# Editing a nanobody against a sigma-70 region 4 domain

The starting design was a 125-residue nanobody set against a largely helical surface of the RNA polymerase sigma factor 70 region 4 type 2 domain-containing protein from Bianquea renquensis. All structures and binding outcomes here are model predictions, not experimental findings.

Target: MFPVLGKEVIVDNERLTKALLKLPKLYREVLLLYYFLGYRDEAIGRLYGRCRSTINHRRSMALKRLRKEWEKLKHEE

Starting nanobody, numbered sequentially along the chain: QVQLVESGGGSVQAGGSLRLSCAASGKISDLTSVGWFRQAPGKEREGVAALIVLLGRAYYADSVKGRFTVSLDNAKNTVYLQMNSLKPEDTALYYCAADEDNTDPSLRPDDYAYWGQGTQVTVSA

Co-folded model of the target and the binder:
């Protein structure tokens, strides 16, 4: 369970949960806001004082970083 | 280079269920997104569902919400489309598609780089 903006997001995959915890907080929050809570990049931008294109880029980089962390955890099992 | 192979199509009466499979060559976790599409005769290909693979999050067209469910089996490199409460208007050739980079859960065919050959679903009244 992850707190974001006073809401709680449930992630019921153990490896994904561990990988998300290894991300920088701002990367993790962008992924949770967009994919789980349905916020658009523009709305997330308003929350962080950033333009839509900056949020779009952070979301893309966050997924790439998440994949790396997810793969590291897979190899450790 | 990713190859996608759909299976599980067939004929069923209205109200019935089918489960489609989309098997990927190589690691499905290397893909960012997988989409399900369908095309009825004389109509344009339309998006049915999208999956952000790493997150396991699925998104659906309004016409199938509550009836169709996408799931992922990483061990088998396979994405499934469970279709329940089927209607005659669901009759179509169903395709899976995938993309390595697109981070949007898109129902637009143009956003996907790899495509399967399709599997036919026929729902009779």
């Amino acid at each position: 369970m992850f707190p974001v903006l006073g809401k709680e997001v449930i992630v019921d995959n153990e490896r994904l949960t561990k990988a998300l915890l290894k991300l920088p907080k701002l990367y993790r929050e962008v992924l949770l806001l967009y994919y789980f809570l349905g916020y658009r990049d523009e709305a997330i931008g308003r929350l962080y004082g950033r333009c839509r294109s900056t949020i779009n880029h952070r979301r893309s980089m966050a997924l790439k970083r998440l994949r790396k962390e997810w793969e590291k955890l897979k190899h450790e099992e | 280079q990713v190859q996608l192979v759909e299976s599980g199509g067939g004929s069923v009466q209205a109200g019935g269920s089918l489960r489609l499979s989309c098997a990927a060559s190589g690691k499905i976790s290397d893909l960012t997104s997988v989409g399900w599409f369908r095309q009825a005769p004389g109509k344009e290909r339309e998006g049915v569902a999208a999956l952000i693979v790493l997150l396991g999050r699925a998104y659906y067209a309004d016409s199938v919400k509550g009836r169709f469910t996408v799931s992922l089996d990483n061990a088998k490199n396979t994405v499934y489309l469970q279709m329940n409460s089927l209607k005659p208007e669901d009759t179509a050739l169903y395709y899976c598609a995938a993309d390595e980079d697109n981070t949007d859960p898109s129902l637009r065919p143009d956003d996907y780089a790899y495509w399967g050959q399709g599997t036919q679903v026929t729902v009779s009244a």

In CDR1, S29 and T32 hydrogen-bonded to target R67. In CDR2, I52, L54 and L55 covered a patch formed by target Y35, F36, L63, L66 and W70, while R57 and Y59 hydrogen-bonded to the Y35 backbone. In CDR3, T103 bonded to target Y35 and R59, and D104 formed a salt bridge with that arginine. Each mutant was compared with its parent, the best design up to then.

## K27M/L31Y/R57L

K27M/L31Y/R57L appeared highly detrimental to predicted binding, and the mutant could not be placed reliably. Binder K27 and L31 had made little contact, but R57 had bonded to the target's Y35 backbone and leaned on F36. Leucine's side chain cannot hydrogen-bond, which may be part of the explanation.

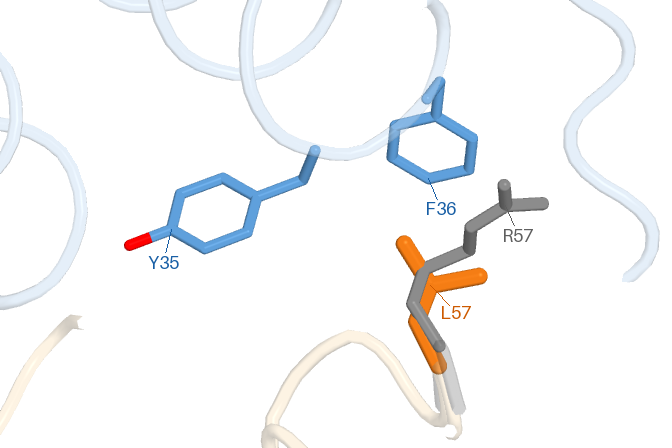
R57L beside target Y35 and F36, with the old side chain gray, the new one orange and target residues blue. Dashes in these pictures mark polar contacts in a single prediction; only those that persist from model to model count as bonds in the text.

## L31I/L54I

With mutant L31I/L54I, predicted binding diminished sharply, leaving no trustworthy pose. Binder L31 had only grazed target R67, whereas L54 had nestled against L66, R67 and W70. Isoleucine branches closer to the backbone than leucine and might fit differently, though either edit could be responsible.

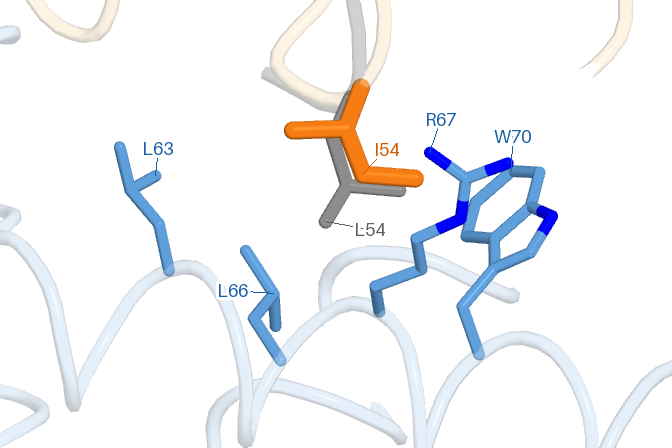
L54I near target L63, L66, R67 and W70.

## D30G/T32I/Y59W

D30G/T32I/Y59W was predicted to make a poorer binder than the parent. Glycine removed a negative charge near target E71, which should have helped. However, I32 gave up threonine's hydrogen bond to R67, and W59 rested on Y35 without bonding to its backbone. Those losses may have outweighed the relief.

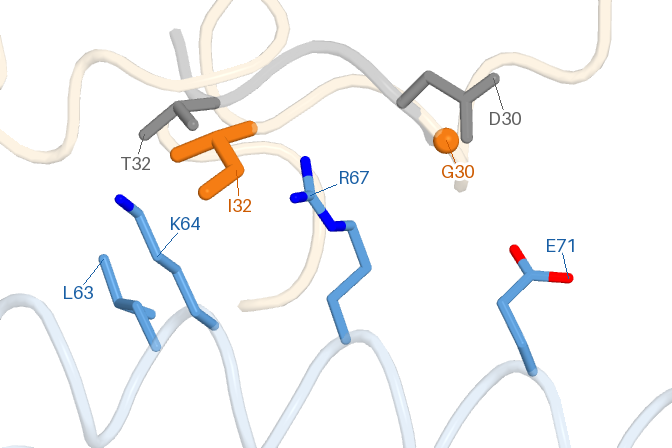
T32I and D30G with target L63, K64, R67 and E71.

## S29L/L54I/L55A

When it came to S29L/L54I/L55A, modelled binding got much worse, and no dependable pose emerged. Binder S29 had touched target R67, W70 and E71, and both leucines had lain on the hydrophobic patch. Alanine is probably too short to cover Y35, F36 and L63 as L55 had.

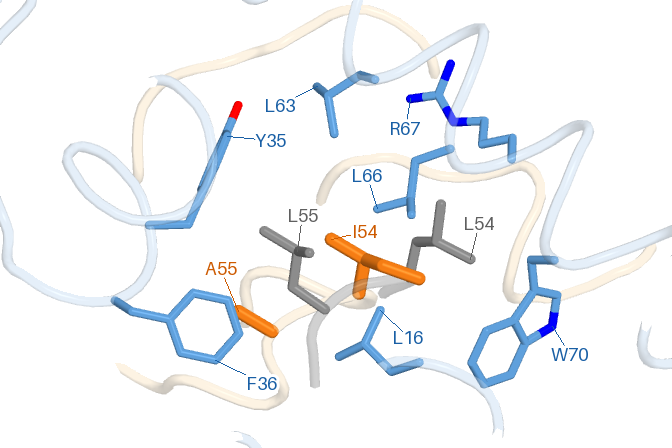
L54I and L55A among target L16, Y35, F36, L63, L66, R67 and W70.

## S29R/Y59K/D104E

If I had to sum up the prediction for S29R/Y59K/D104E, it would be "far worse". The mutant's position was too uncertain to read contacts from. Arginine may have put a positive charge beside target R67, lysine replaced the tyrosine that bonded to Y35, and glutamate lengthened the salt-bridge partner of target R59.

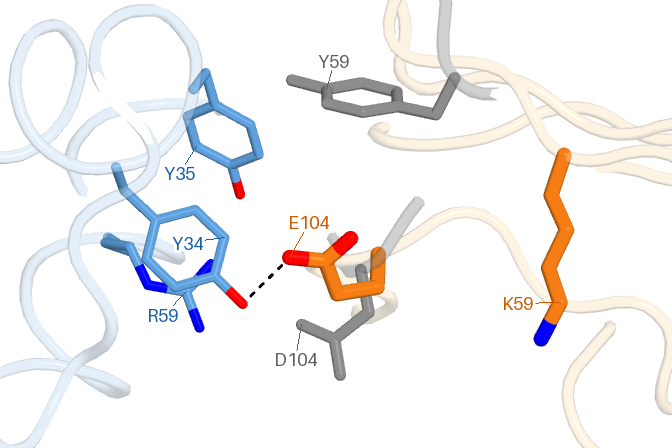
D104E and Y59K near target Y34, Y35 and R59.

## R57W/D104Y/P105Y

R57W/D104Y/P105Y appeared very damaging to predicted binding and gave no credible pose. Binder R57 had bonded to target Y35, D104 had paired with R59, and P105 had brushed Y34 and Y35. Bulky aromatics could not supply the lost charges and may have crowded the interface.

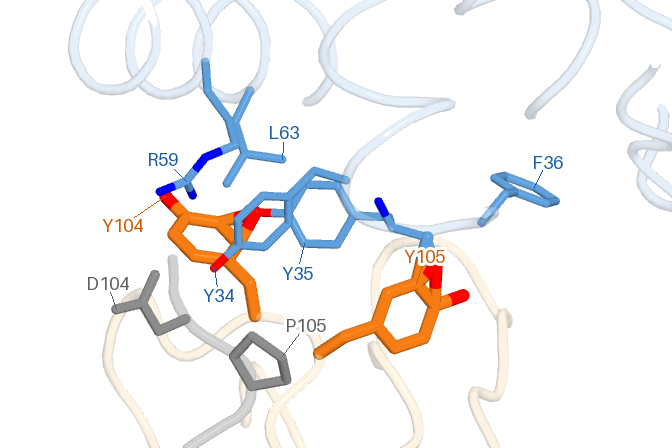
D104Y and P105Y with target Y34, Y35, F36, R59 and L63.

## R57P/Y59I/P105Y

Mutant R57P/Y59I/P105Y showed diminished binding in the model. Binder Y105 settled against target Y34 and Y35 and bonded to the Y35 backbone. But P57 kept only the F36 contact, and I59 lost touch with the target. The gain in CDR3 apparently did not cover the loss of CDR2's hydrogen bonds.

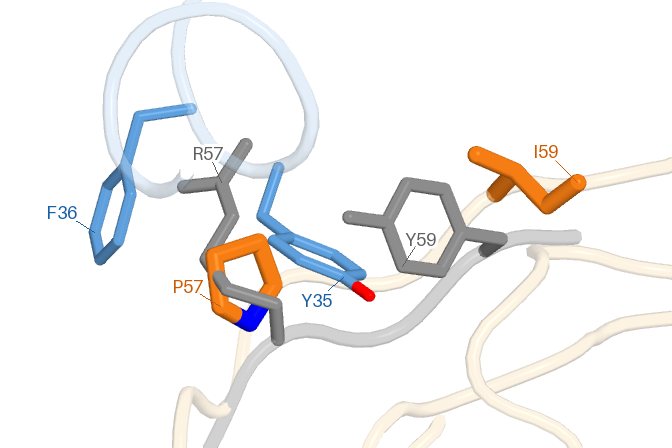
R57P and Y59I beside target Y35 and F36.

## S29G/Y59L/P105G

S29G/Y59L/P105G was expected to be a weaker binder than the parent. Neither glycine held a lasting contact, and L59 touched target Y35 without a hydrogen bond. The pose shifted, and the unedited T103 lost its bonds to target Y35 and R59, perhaps because glycine loosened CDR3.

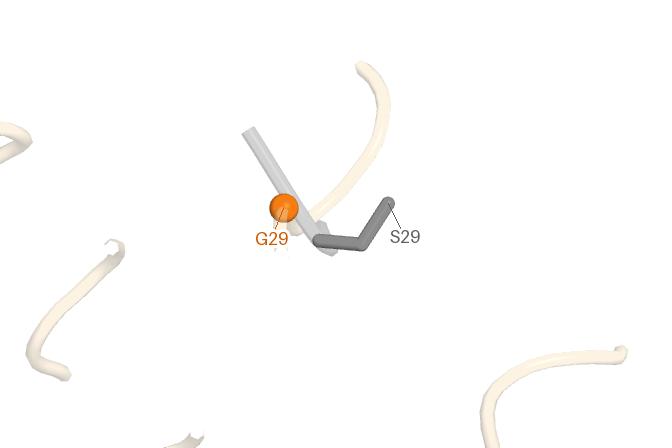
S29G, with the old binder laid onto the new pose and no target residue close enough to draw.

## D101K/T103P/S106T

As for D101K/T103P/S106T, predicted binding fell steeply, with no reliable placement. Binder D101 and S106 had made no lasting contact, while T103 had bonded to target Y35 and R59 and sat against S60 and L63. Proline lacks threonine's hydroxyl and restricts the backbone, but the other edits could also have reshaped the loop.

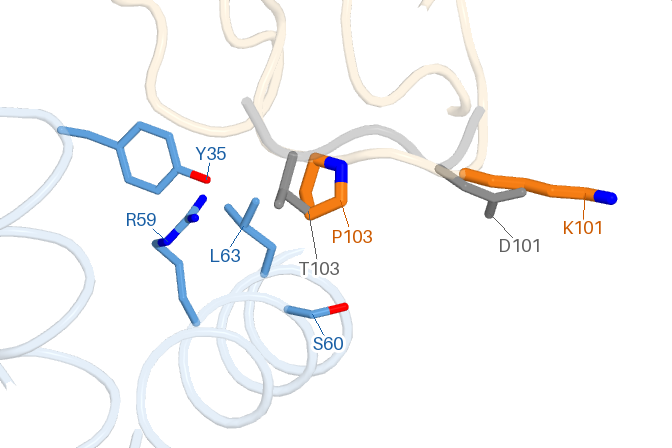
T103P and D101K laid onto the parent's pose, with target Y35, R59, S60 and L63.

## T103S/P105R

In a word, the prediction for T103S/P105R was "better". Serine kept the hydrogen bonds to target Y35 and R59, though it lost the packing against S60 and L63. Where proline had hardly made contact, R105 bonded through its own backbone to Y34 and reached the backbones of target Y34, G38 and Y39. Arginine's long, donor-rich side chain suits exposed carbonyls, making it the likelier source of the gain. This mutant became the parent.

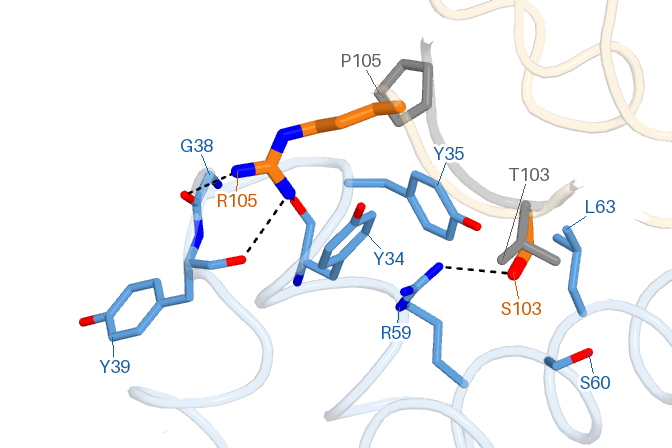
T103S and P105R with target Y34, Y35, G38, Y39, R59, S60 and L63.

## S29F/L55F/Y59L

S29F/L55F/Y59L appeared strongly detrimental to predicted binding. Binder F29 gained contacts with target R67 and W70, and F55 spread beyond L16, Y35 and L63 to target L31, F36 and L66. Meanwhile, L59 lost hold of Y35, binder L31 lost a backbone bond to R67, and like charges met at binder D30 and target E71, and at binder R105 and target R40. Broader hydrophobic contact seemingly could not compensate.

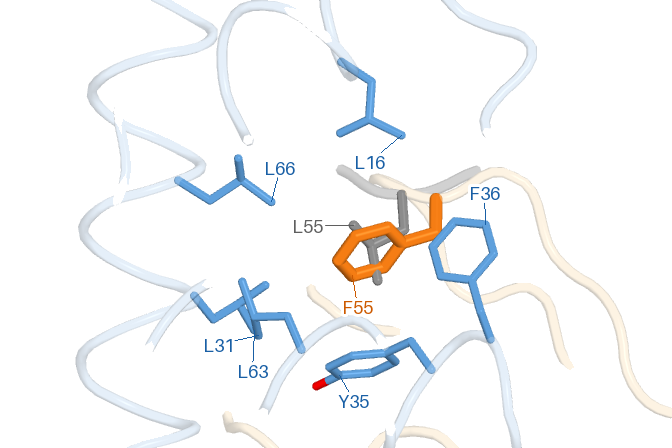
L55F among target L16, L31, Y35, F36, L63 and L66.

## S33Q/G56R/S103P

For mutant S33Q/G56R/S103P, computed binding declined. Binder Q33 stayed clear of the target, and R56 only skimmed W70. P103 kept the backbone bonds to target Y35 and R59, so proline could fit here, but the hydroxyl's bond to R59 was gone. That, along with R105 losing its own backbone's bond to Y34, may explain the decline.

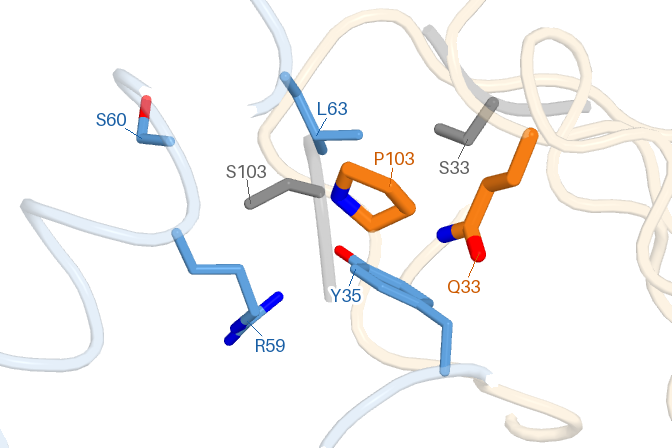
S103P and S33Q with target Y35, R59, S60 and L63.

## Y59V/D104Y/R105K

Y59V/D104Y/R105K was predicted to be a poorer binder than the parent. Binder V59 touched target Y35 without bonding to it, Y104 lost aspartate's hydrogen bond to Y34, and K105 kept none of arginine's bonds. S103 also let go of target Y35 and R59. A positive charge at 105 was apparently not enough to hold CDR3 in this combination.

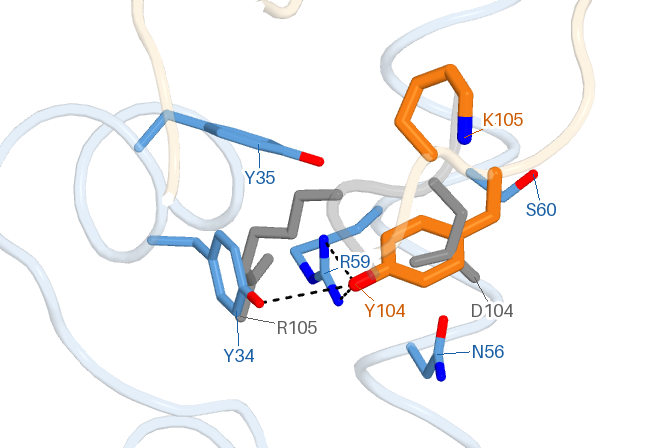
R105K and D104Y, with the old binder laid onto the new pose, near target Y34, Y35, N56, R59 and S60.

## S29N/S103T/R105V

When it came to S29N/S103T/R105V, predicted binding got better. Binder N29 made a backbone bond to target R67, which serine had only grazed in this parent. The restored T103 regained S60 and L63 and added a hydrogen bond to S60. V105 gave up the reach to G38 and Y39, but kept its backbone bond to Y34 and lay against Y34 and Y35. The gains at 29 and 103 plausibly outweighed that loss, and this became the parent.

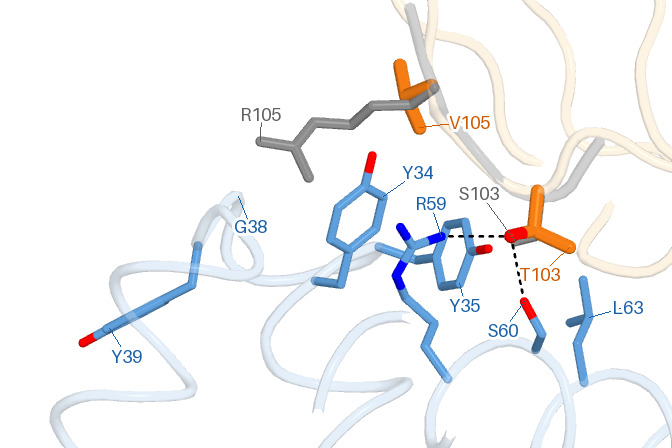
S103T and R105V with target Y34, Y35, G38, Y39, R59, S60 and L63.

## T32I/G56L/V105R

If I had to sum up the prediction for T32I/G56L/V105R, it would be "better". Threonine at 32 had hardly touched the target in this parent, so I32 had no hydrogen bond to lose and gained packing against L63. L56 reached target N13, which glycine had not, and R105 again bonded to the Y34 and G38 backbones. Binder L54 lost L66 and W70, while L55 traded L16 for F36 and L66. No single edit can take the credit, and all three were carried forward.

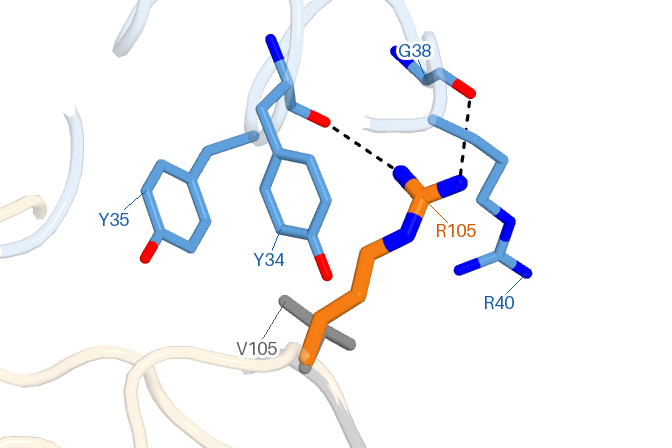
V105R beside target Y34, Y35, G38 and R40.

## I52Y/L56I/R105T

I52Y/L56I/R105T appeared inconsequential for predicted binding. Binder Y52 rested on target Y35 as isoleucine had, and I56 added L16 to the N13 contact. T105 lost G38 but kept its backbone bond to Y34 and touched Y35. Gains and losses seemed to balance, so the parent stayed.

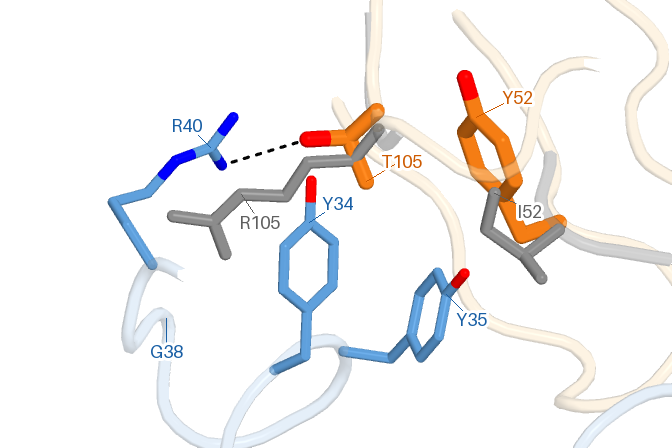
R105T and I52Y with target Y34, Y35, G38 and R40.

## What this target wants

The best design overall carried S29N/T32I/G56L/P105R. It had a confidently modelled interface and was predicted to bind far better than the start.

Final sequence: QVQLVESGGGSVQAGGSLRLSCAASGKINDLISVGWFRQAPGKEREGVAALIVLLLRAYYADSVKGRFTVSLDNAKNTVYLQMNSLKPEDTALYYCAADEDNTDRSLRPDDYAYWGQGTQVTVSA

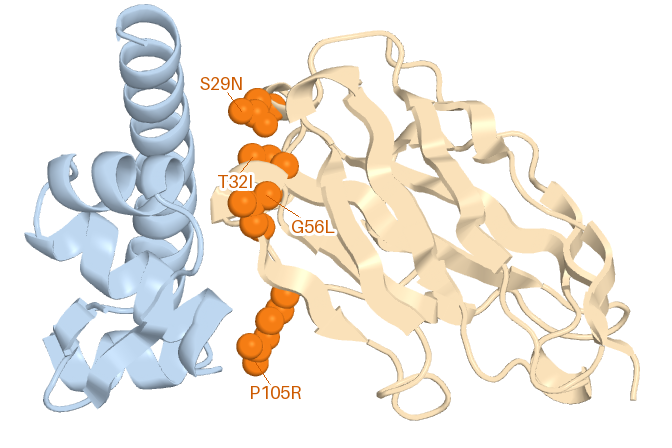
The final complex, with the target pale blue, the binder pale orange and side chains that differ from the start as orange spheres.

The predictions favor hydrogen bonds around target Y34, Y35 and R59. Binder R57 and Y59 held the Y35 backbone, a small hydroxyl residue at 103 bonded to target R59, and D104 paired with that arginine despite lying near target D41. At 105, arginine, valine and threonine all served, each bonding through its backbone to Y34.

Alongside these bonds, the predictions favor aliphatic cover: leucines at 54 and 55 over the stretch from target Y35 and F36 to L63, L66 and R67, with I32 against L63 and L56 against N13. I52 lay on Y35, where tyrosine also fitted. A modest polar residue at 29, serine or asparagine, suited the edge by R67 and W70.

They argue against replacing binder L54, L55, R57, Y59 or D104, putting proline at 103, or trading hydrogen bonds for bulk. Every mutant that did so at those positions fared worse, though edits always came in groups, so the case for any one position remains an inference.